Scientist: A tryptophan stands out on the target's helix, among arginines and beside a phenylalanine. The target is an SRPBCC family protein from Cellulomonas, and the design is a 63-residue minibinder.

Target sequence: MATPAGPAVSISRTLPLDASDAWALLSDVRNHARWIPMTRIEVRGLPLAAGSKVIATSGPFATRGTPGLQDRMRLDRLEPPTAQAAGVAVFTKVGPLLLGTAEVRVAALGAGTSRATWVEDVHLAGPLPAALTRRVLAPVLAGMVRFALWRVAREVAATR

Starting binder: DEAIIELLEDLIDEINEALDDDEGEDEDVTVNGEEIEVLYTQKTTLAGGTLAYALITLAFAEN

Computed backbone of the complex, before any changes:
Amino acid sequence: MATPAGPAVSISRTLPLDASDAWALLSDVRNHARWIPMTRIEVRGLPLAAGSKVIATSGPFATRGTPGLQDRMRLDRLEPPTAQAAGVAVFTKVGPLLLGTAEVRVAALGAGTSRATWVEDVHLAGPLPAALTRRVLAPVLAGMVRFALWRVAREVAATR
Amino acid sequence: DEAIIELLEDLIDEINEALDDDEGEDEDVTVNGEEIEVLYTQKTTLAGGTLAYALITLAFAEN
């Protein structure tokens, strides 16, 4: 079964923030709890750097501390934007159920604007073929990421 | 129960708000290697994906 070229989910959106401000907002993974529905985020290894561990717990009352589905990640790259290159944060999902990568990129567009890109490339551990679970999860994650980026844009608009 | 129903209704309301605001010209969306024309699939991919995410999350909380 052939794997599609590129990541399973890639969603980009323009923000009315320069790259530095958008990076500060998006690269701090603790902020993601405001945008991903029904999710709390715990970080070990502050300040954030390569090697930091992140656990996103999702469930109907996860924001109140209840148990839920855990997305355990290691931050592998945290590279701020420069004049010549997009900022990039890369998280590797380490299980036990969710495997793969997530990525956030921020590129300058000039004049107080930037382009944010959010990548999710996820498959399940266990007996089902990884490529099948990846293909099935992609539309679910795409909906979630589009919703999360909408919340980001709304938050940015409200604070200007 | 009633608390979970309220949670889903609130999420559905917010999803509908997002759908009203999303014109689609500002996003690039690629799913499983296919670029998605926002005009054709905007409501389906955002609403459907987000609701599926919520339902999967609830199923894990039940177990």

Colleague: The binder lays two helices against that helix and nearby loops, and pairs a strand with a target strand. All structures and binding effects here are computed, not measured.

Scientist: How would the binder replacement p.Val31Ile change engagement with the target?

Colleague: Predicted engagement is about unchanged, so the start remains the running best. On the binder's strand, Val31 rests against the target's Ala138 and Pro139. Isoleucine's extra carbon also reaches target Ala142, without evident benefit.

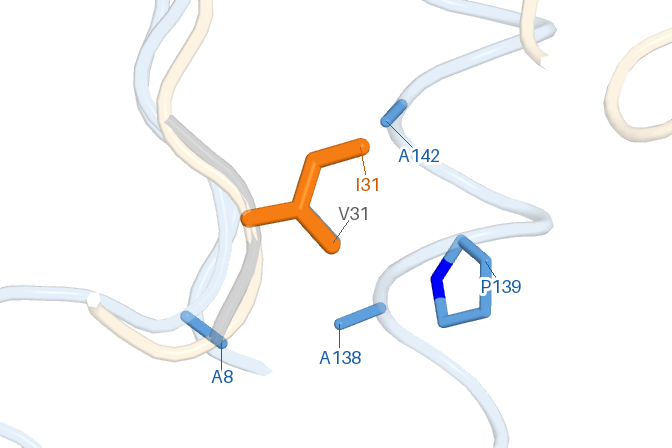
Binder p.Val31Ile near target Ala138, Pro139 and Ala142, with the old side chain gray, the new one orange and target residues blue. Only one of the repeated predictions is pictured each time, with dashes for its possible hydrogen bonds; only those that persist from model to model count as bonds in the text.

Scientist: Verdict on p.Asp28Glu?

Colleague: Neutral in the prediction, and not kept. Either acid pairs its backbone with target Ser12 and forms a salt bridge with target Arg115, so this strand position seems indifferent to the added length.

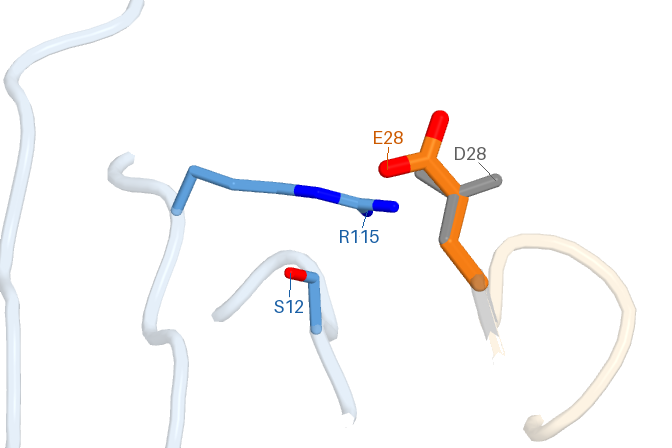
Binder p.Asp28Glu with target Ser12 and Arg115.

Scientist: I need a binder at least as good as the running best. Does p.Val31Ala clear that bar?

Colleague: No, it is predicted to fall short. Valine sits against the target's Ala138 and Pro139, whereas alanine only grazes its Ala8, Val9 and Ala138. Since isoleucine is tolerated, the position probably needs at least valine's nonpolar bulk.

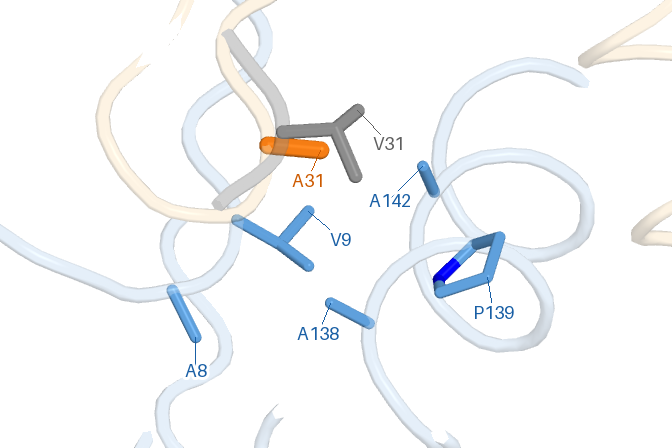
Binder p.Val31Ala among target Ala8, Val9, Ala138 and Pro139.

Scientist: Does p.Thr50Leu bind more tightly or more loosely than the running best?

Colleague: Neither; it is modelled to bind about as well, and threonine stays. In the binder's second helix, Thr50 hydrogen-bonds to the backbone of target Gly143 and touches target Phe147. Leucine keeps the latter contact and swaps the bond for contact with target Met144, apparently an even trade.

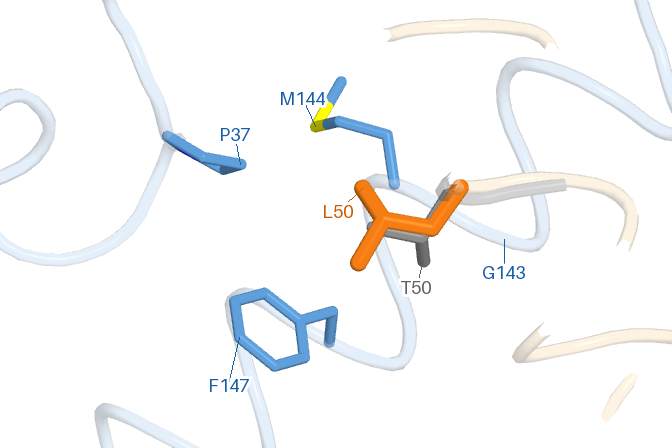
Binder p.Thr50Leu beside target Gly143, Met144 and Phe147.

Scientist: Is p.Thr45Ile expected to enhance or reduce affinity?

Colleague: It is expected to enhance it greatly, and becomes the running best. Thr45, in the binder's second helix, only skims the target's Pro139, Gly143 and Arg146. Isoleucine settles onto target Ala142. A larger, wholly nonpolar side chain probably covers this stretch of small helix residues better.

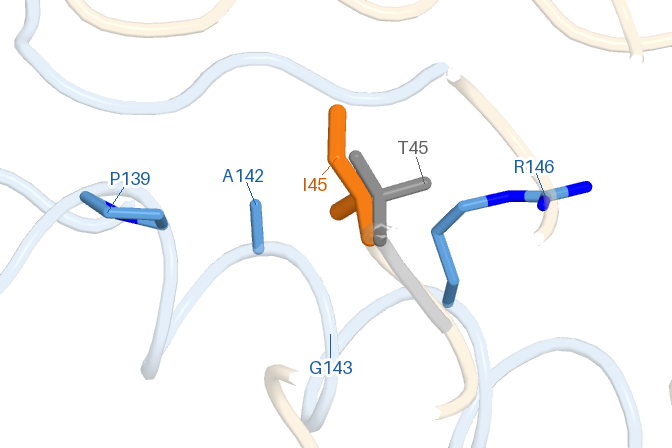
Binder p.Thr45Ile with target Pro139, Ala142, Gly143 and Arg146.

Scientist: What does p.Leu58Ile do to engagement?

Colleague: It strengthens predicted engagement and joins Ile45 in the running best. Leucine, further along the same binder helix, contacts target Pro60; isoleucine contacts target Met38 too, and binder Ile4 now also meets that proline. Branching closer to the backbone may fit these target loops better.

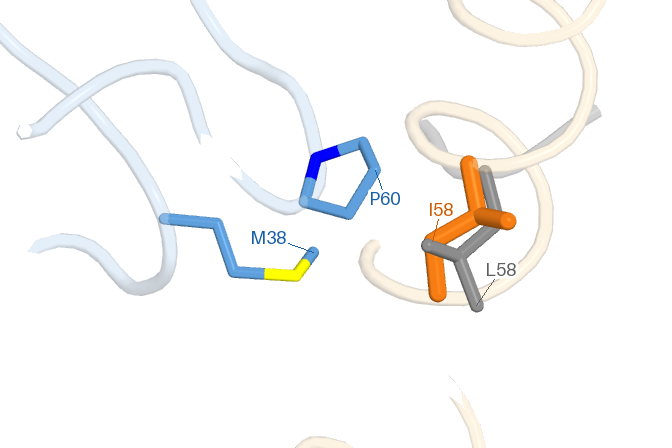
Binder p.Leu58Ile beside target Met38 and Pro60.

Scientist: Your verdict on p.Glu27Val?

Colleague: Strongly detrimental, as predicted on this running best, which stands. The binder's strand residue Glu27 forms salt bridges with target Arg13 and Arg146. Valine still touches Arg13 but loses both bridges, and the binder shifts. Lost charge pairing is a plausible cause in this setting, even though binder Glu23 picks up Arg13.

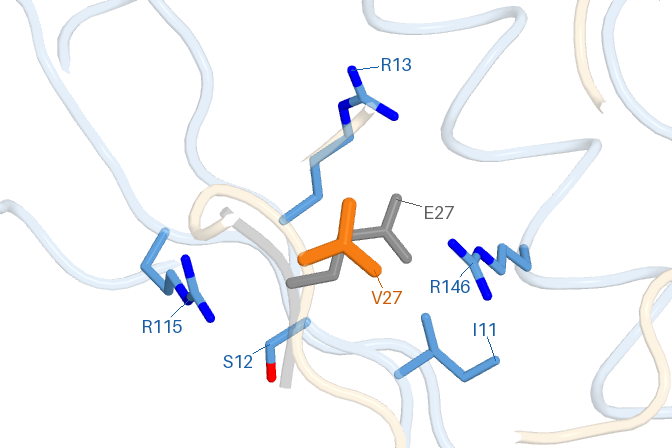
Binder p.Glu27Val near target Arg13, Arg115 and Arg146.

Scientist: Does p.Asp22Met at least equal the running best?

Colleague: Yes, it is predicted to match it, without displacing it. At the end of the binder's first helix, a salt bridge to target Arg146 gives way to methionine lying against that arginine. Binder Glu27 still pairs with the charge, which may make the aspartate dispensable.

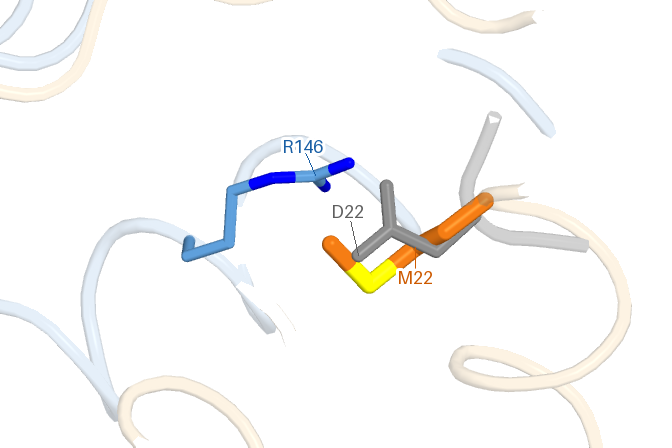
Binder p.Asp22Met beside target Arg146.

Scientist: Is binding tighter or looser with p.Leu7Phe/p.Ile15Leu/p.Val29Asn/p.Gln42Asp?

Colleague: Far looser in the prediction, so none is kept. In the binder's first helix, Phe7 retains target Met38 but loses target Pro60, while Leu15 still meets target Phe147. Binder Asn29 puts a polar group against target Ile11 and hydrogen-bonds to the target's Ser12 backbone. Binder Asp42 exchanges a backbone hydrogen bond to target Arg146 for a salt bridge. Poorer nonpolar fit may outweigh the new polar links, but no single replacement can be blamed.

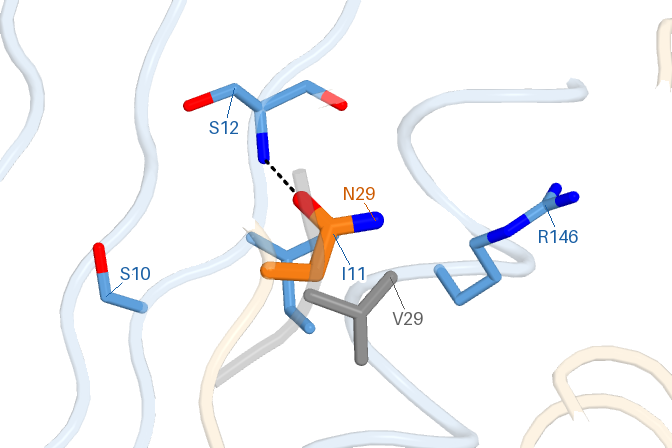
Binder p.Val29Asn with target Ser10, Ile11, Ser12 and Arg146.

Scientist: Should p.Ile4Tyr/p.Asp21Val/p.Asn32Trp/p.Thr50Asn raise or lower affinity?

Colleague: It is expected to lower it sharply, and the set is dropped. Binder Tyr4 keeps the target's Pro60 and Phe61, and Trp32 in the binder's loop adds target Pro139 to asparagine's contacts. Binder Val21 touches target Trp150 but loses the hydrogen bond to it, and binder Asn50 loses the one to target Gly143. Those losses may contribute, though this round cannot separate the effects.

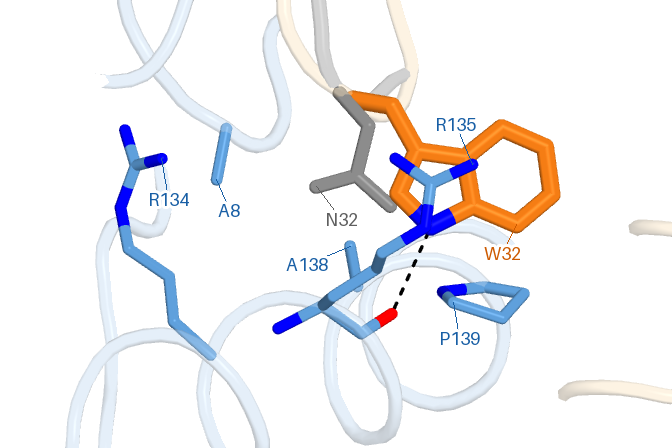
Binder p.Asn32Trp near target Ala8, Arg135 and Pro139.

Scientist: How would p.Ala18Leu alter engagement?

Colleague: It greatly weakens predicted engagement. Ala18, in the binder's first helix, lies against target Trp150. Leucine reaches target Phe147 as well, but salt bridges from binder Asp22 and Asp26 to target Arg146 and Arg115 disappear. I infer that bulk here disturbs the neighbouring fit, and alanine stays.

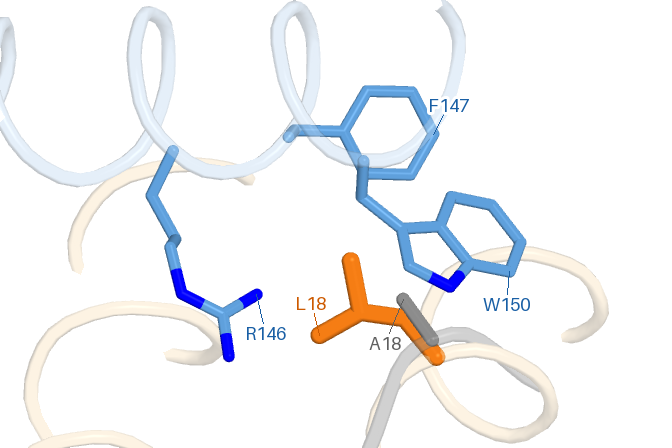
Binder p.Ala18Leu with target Arg146, Phe147 and Trp150.

Scientist: And the verdict on p.Ala18Glu?

Colleague: Strongly detrimental by prediction, and not kept. Glutamate touches the same two aromatic rings and pairs with target Arg146, while binder Asp22 loses that arginine and binder Glu27 loses target Arg13. With both a nonpolar and a charged replacement faring badly, size is the likelier problem.

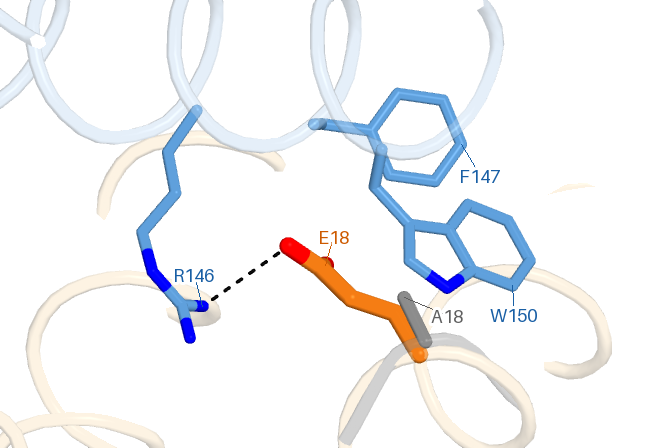
Binder p.Ala18Glu with target Arg146, Phe147 and Trp150.

Scientist: Is p.Gly33Tyr at least as good as the running best?

Colleague: No, it is predicted to fall far short. Gly33, in the binder's loop, has no lasting target contact. Tyrosine reaches target Arg135, but binder Val31 loses target Pro139, and binder Asp22 and Asp26 lose their salt bridges. The loop may need a backbone shape that glycine adopts most easily.

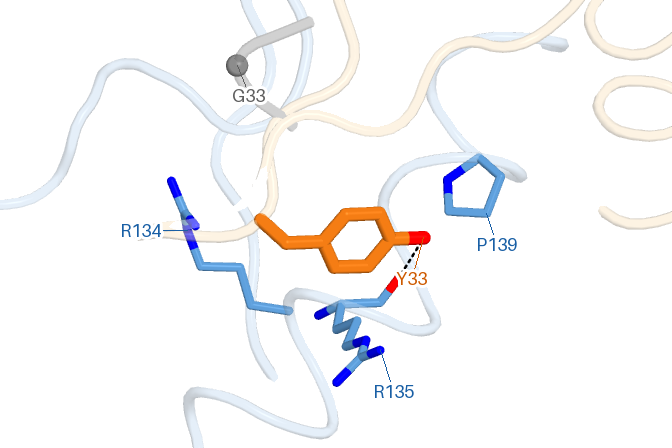
Binder p.Gly33Tyr near target Arg134, Arg135 and Pro139, with the old binder laid onto the new pose.

Scientist: Would p.Asp22Asn hold the target more tightly or more loosely?

Colleague: Neither; computed binding is similar, and the running best stands. The salt bridge to target Arg146 is replaced by a hydrogen bond to target Arg13. As with methionine, the result suggests that this position needs no charge.

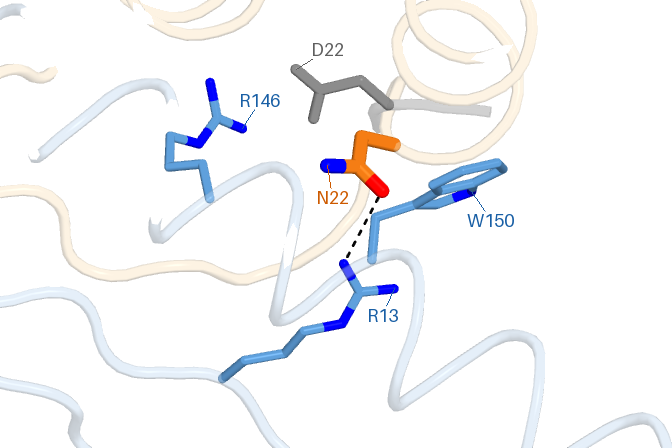
Binder p.Asp22Asn among target Arg13, Arg146 and Trp150.

Scientist: Is p.Ala54Glu likely to be affinity-enhancing or affinity-reducing?

Colleague: Expected to be reducing, so alanine stays. In the binder's second helix, Ala54 only brushes target Met38. Glutamate makes fuller contact, but binder Tyr53 loses its hydrogen bond to target Thr39. Pressing a charge against a nonpolar side chain probably costs more than the contact returns.

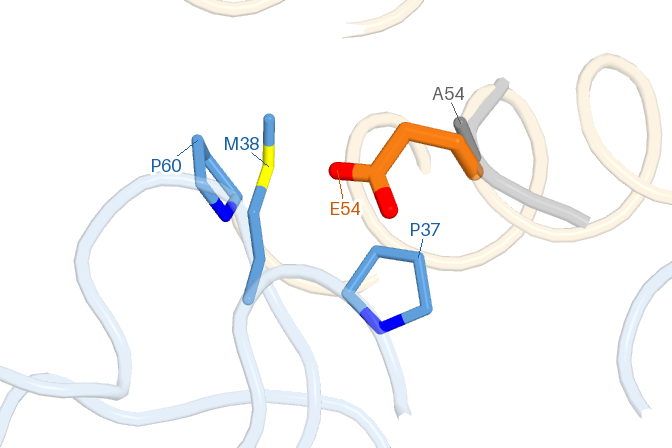
Binder p.Ala54Glu beside target Pro37, Met38 and Pro60.

Scientist: How does engagement respond to p.Asp22Met/p.Glu27Val/p.Tyr40Glu/p.Phe60Tyr?

Colleague: It is predicted to strengthen, and all four enter the running best. Binder Met22 and Val27 give up their salt bridges and lie against target Arg146, with Val27 also on target Arg13. Binder Glu25 now bridges both arginines, and binder Asp26 pairs its backbone with target Thr14. In the binder's second helix, position 40 has no lasting contact either way, while Tyr60 keeps target Leu69 and trades the target's Leu97 for its Gly68.

Alone, p.Glu27Val is predicted to be very harmful and p.Asp22Met neutral, so context matters. Perhaps Glu25 taking over the charge pairing makes valine acceptable, but no one replacement can take the credit.

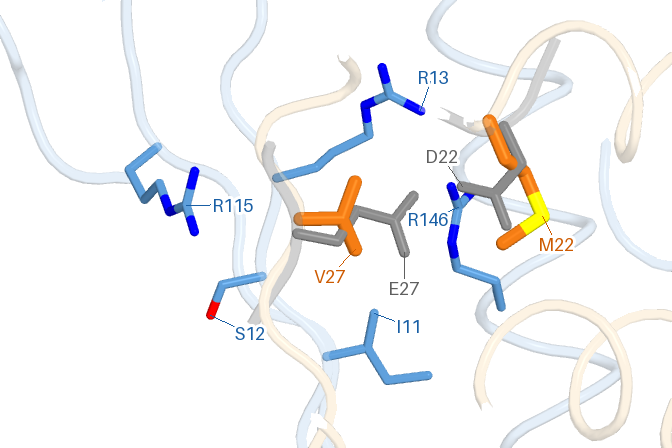
Binder p.Asp22Met/p.Glu27Val near target Arg13, Arg115 and Arg146.

Scientist: Verdict on p.Asp10Glu/p.Thr30Ile/p.Tyr53Trp/p.Ala59Gly?

Colleague: Neutral as modelled, and not carried forward. Binder positions 10 and 59 make no steady contact before or after, and binder Ile30 preserves backbone pairing with target Ser10. Binder Trp53 gives up tyrosine's hydrogen bonds to target Thr39 and Ser58 but spreads onto target Pro37, Met38 and Val140. Broader contact may offset the lost bonds, though the replacements could mask one another.

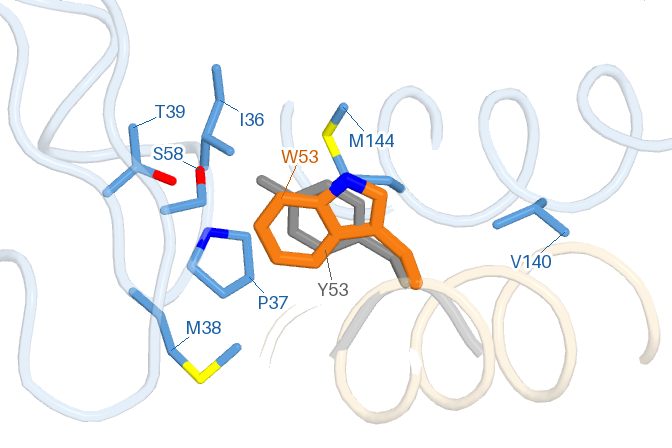
Binder p.Tyr53Trp among target Ile36, Pro37, Met38, Ser58, Val140 and Met144.

Scientist: Does p.Tyr53Arg meet the bar of the running best?

Colleague: Yes, it is predicted to match it, and tyrosine stays. Arginine keeps the hydrogen bonds to target Thr39 and Ser58 and the contact with target Met144. It loses target Ile36 but bonds to the target's Pro37 backbone. Its long stem and polar tip plausibly stand in for tyrosine's ring and hydroxyl.

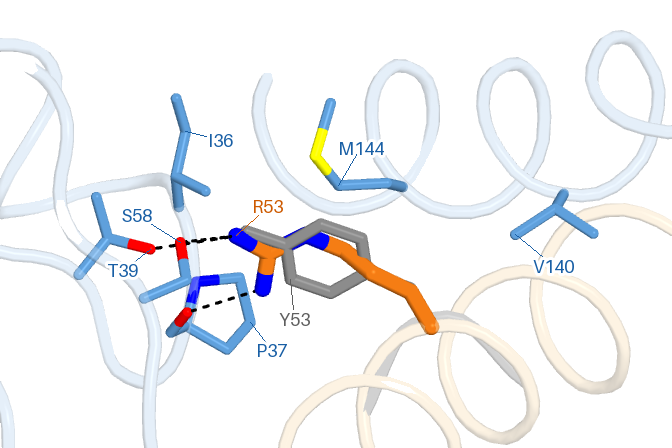
Binder p.Tyr53Arg among target Pro37, Thr39, Ser58 and Met144.

Scientist: Which design is best overall?

Colleague: The one carrying p.Asp22Met/p.Glu27Val/p.Tyr40Glu/p.Thr45Ile/p.Leu58Ile/p.Phe60Tyr. It is predicted to bind far better than the start, with a confidently modelled interface.

Its sequence: DEAIIELLEDLIDEINEALDDMEGEDVDVTVNGEEIEVLETQKTILAGGTLAYALITIAYAEN

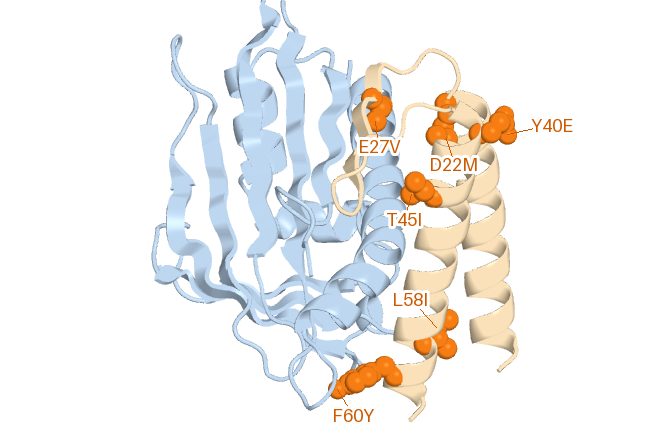
The whole final complex, with the target pale blue, the binder pale orange and side chains that differ from the start as orange spheres.

Scientist: What does this target want from a binder?

Colleague: The predictions favor a binder strand whose positions 26, 28 and 30 pair with the target's Thr14, Ser12 and Ser10 backbone, with valine or isoleucine at 31. They favor branched nonpolar side chains on the binder's second helix, above all Ile45 against target Ala142, then Ile58 against target Met38 and Pro60. The first helix covers target Phe147 and Trp150, with a small alanine at binder position 18.

Binder acids at 14 and 17 meet target Arg154, and those at 26 and 28 meet target Arg115. The target's Arg13 and Arg146 also seem to want an acidic partner, though its position can vary. Binder positions 22 and 53 tolerate quite different side chains.

The predictions argue against enlarging binder Ala18, putting tyrosine in place of Gly33, shrinking Val31, placing an acid at 54, or swapping Glu27 for valine on its own. They reward an added contact only some of the time, and seemingly when the surrounding fit survives.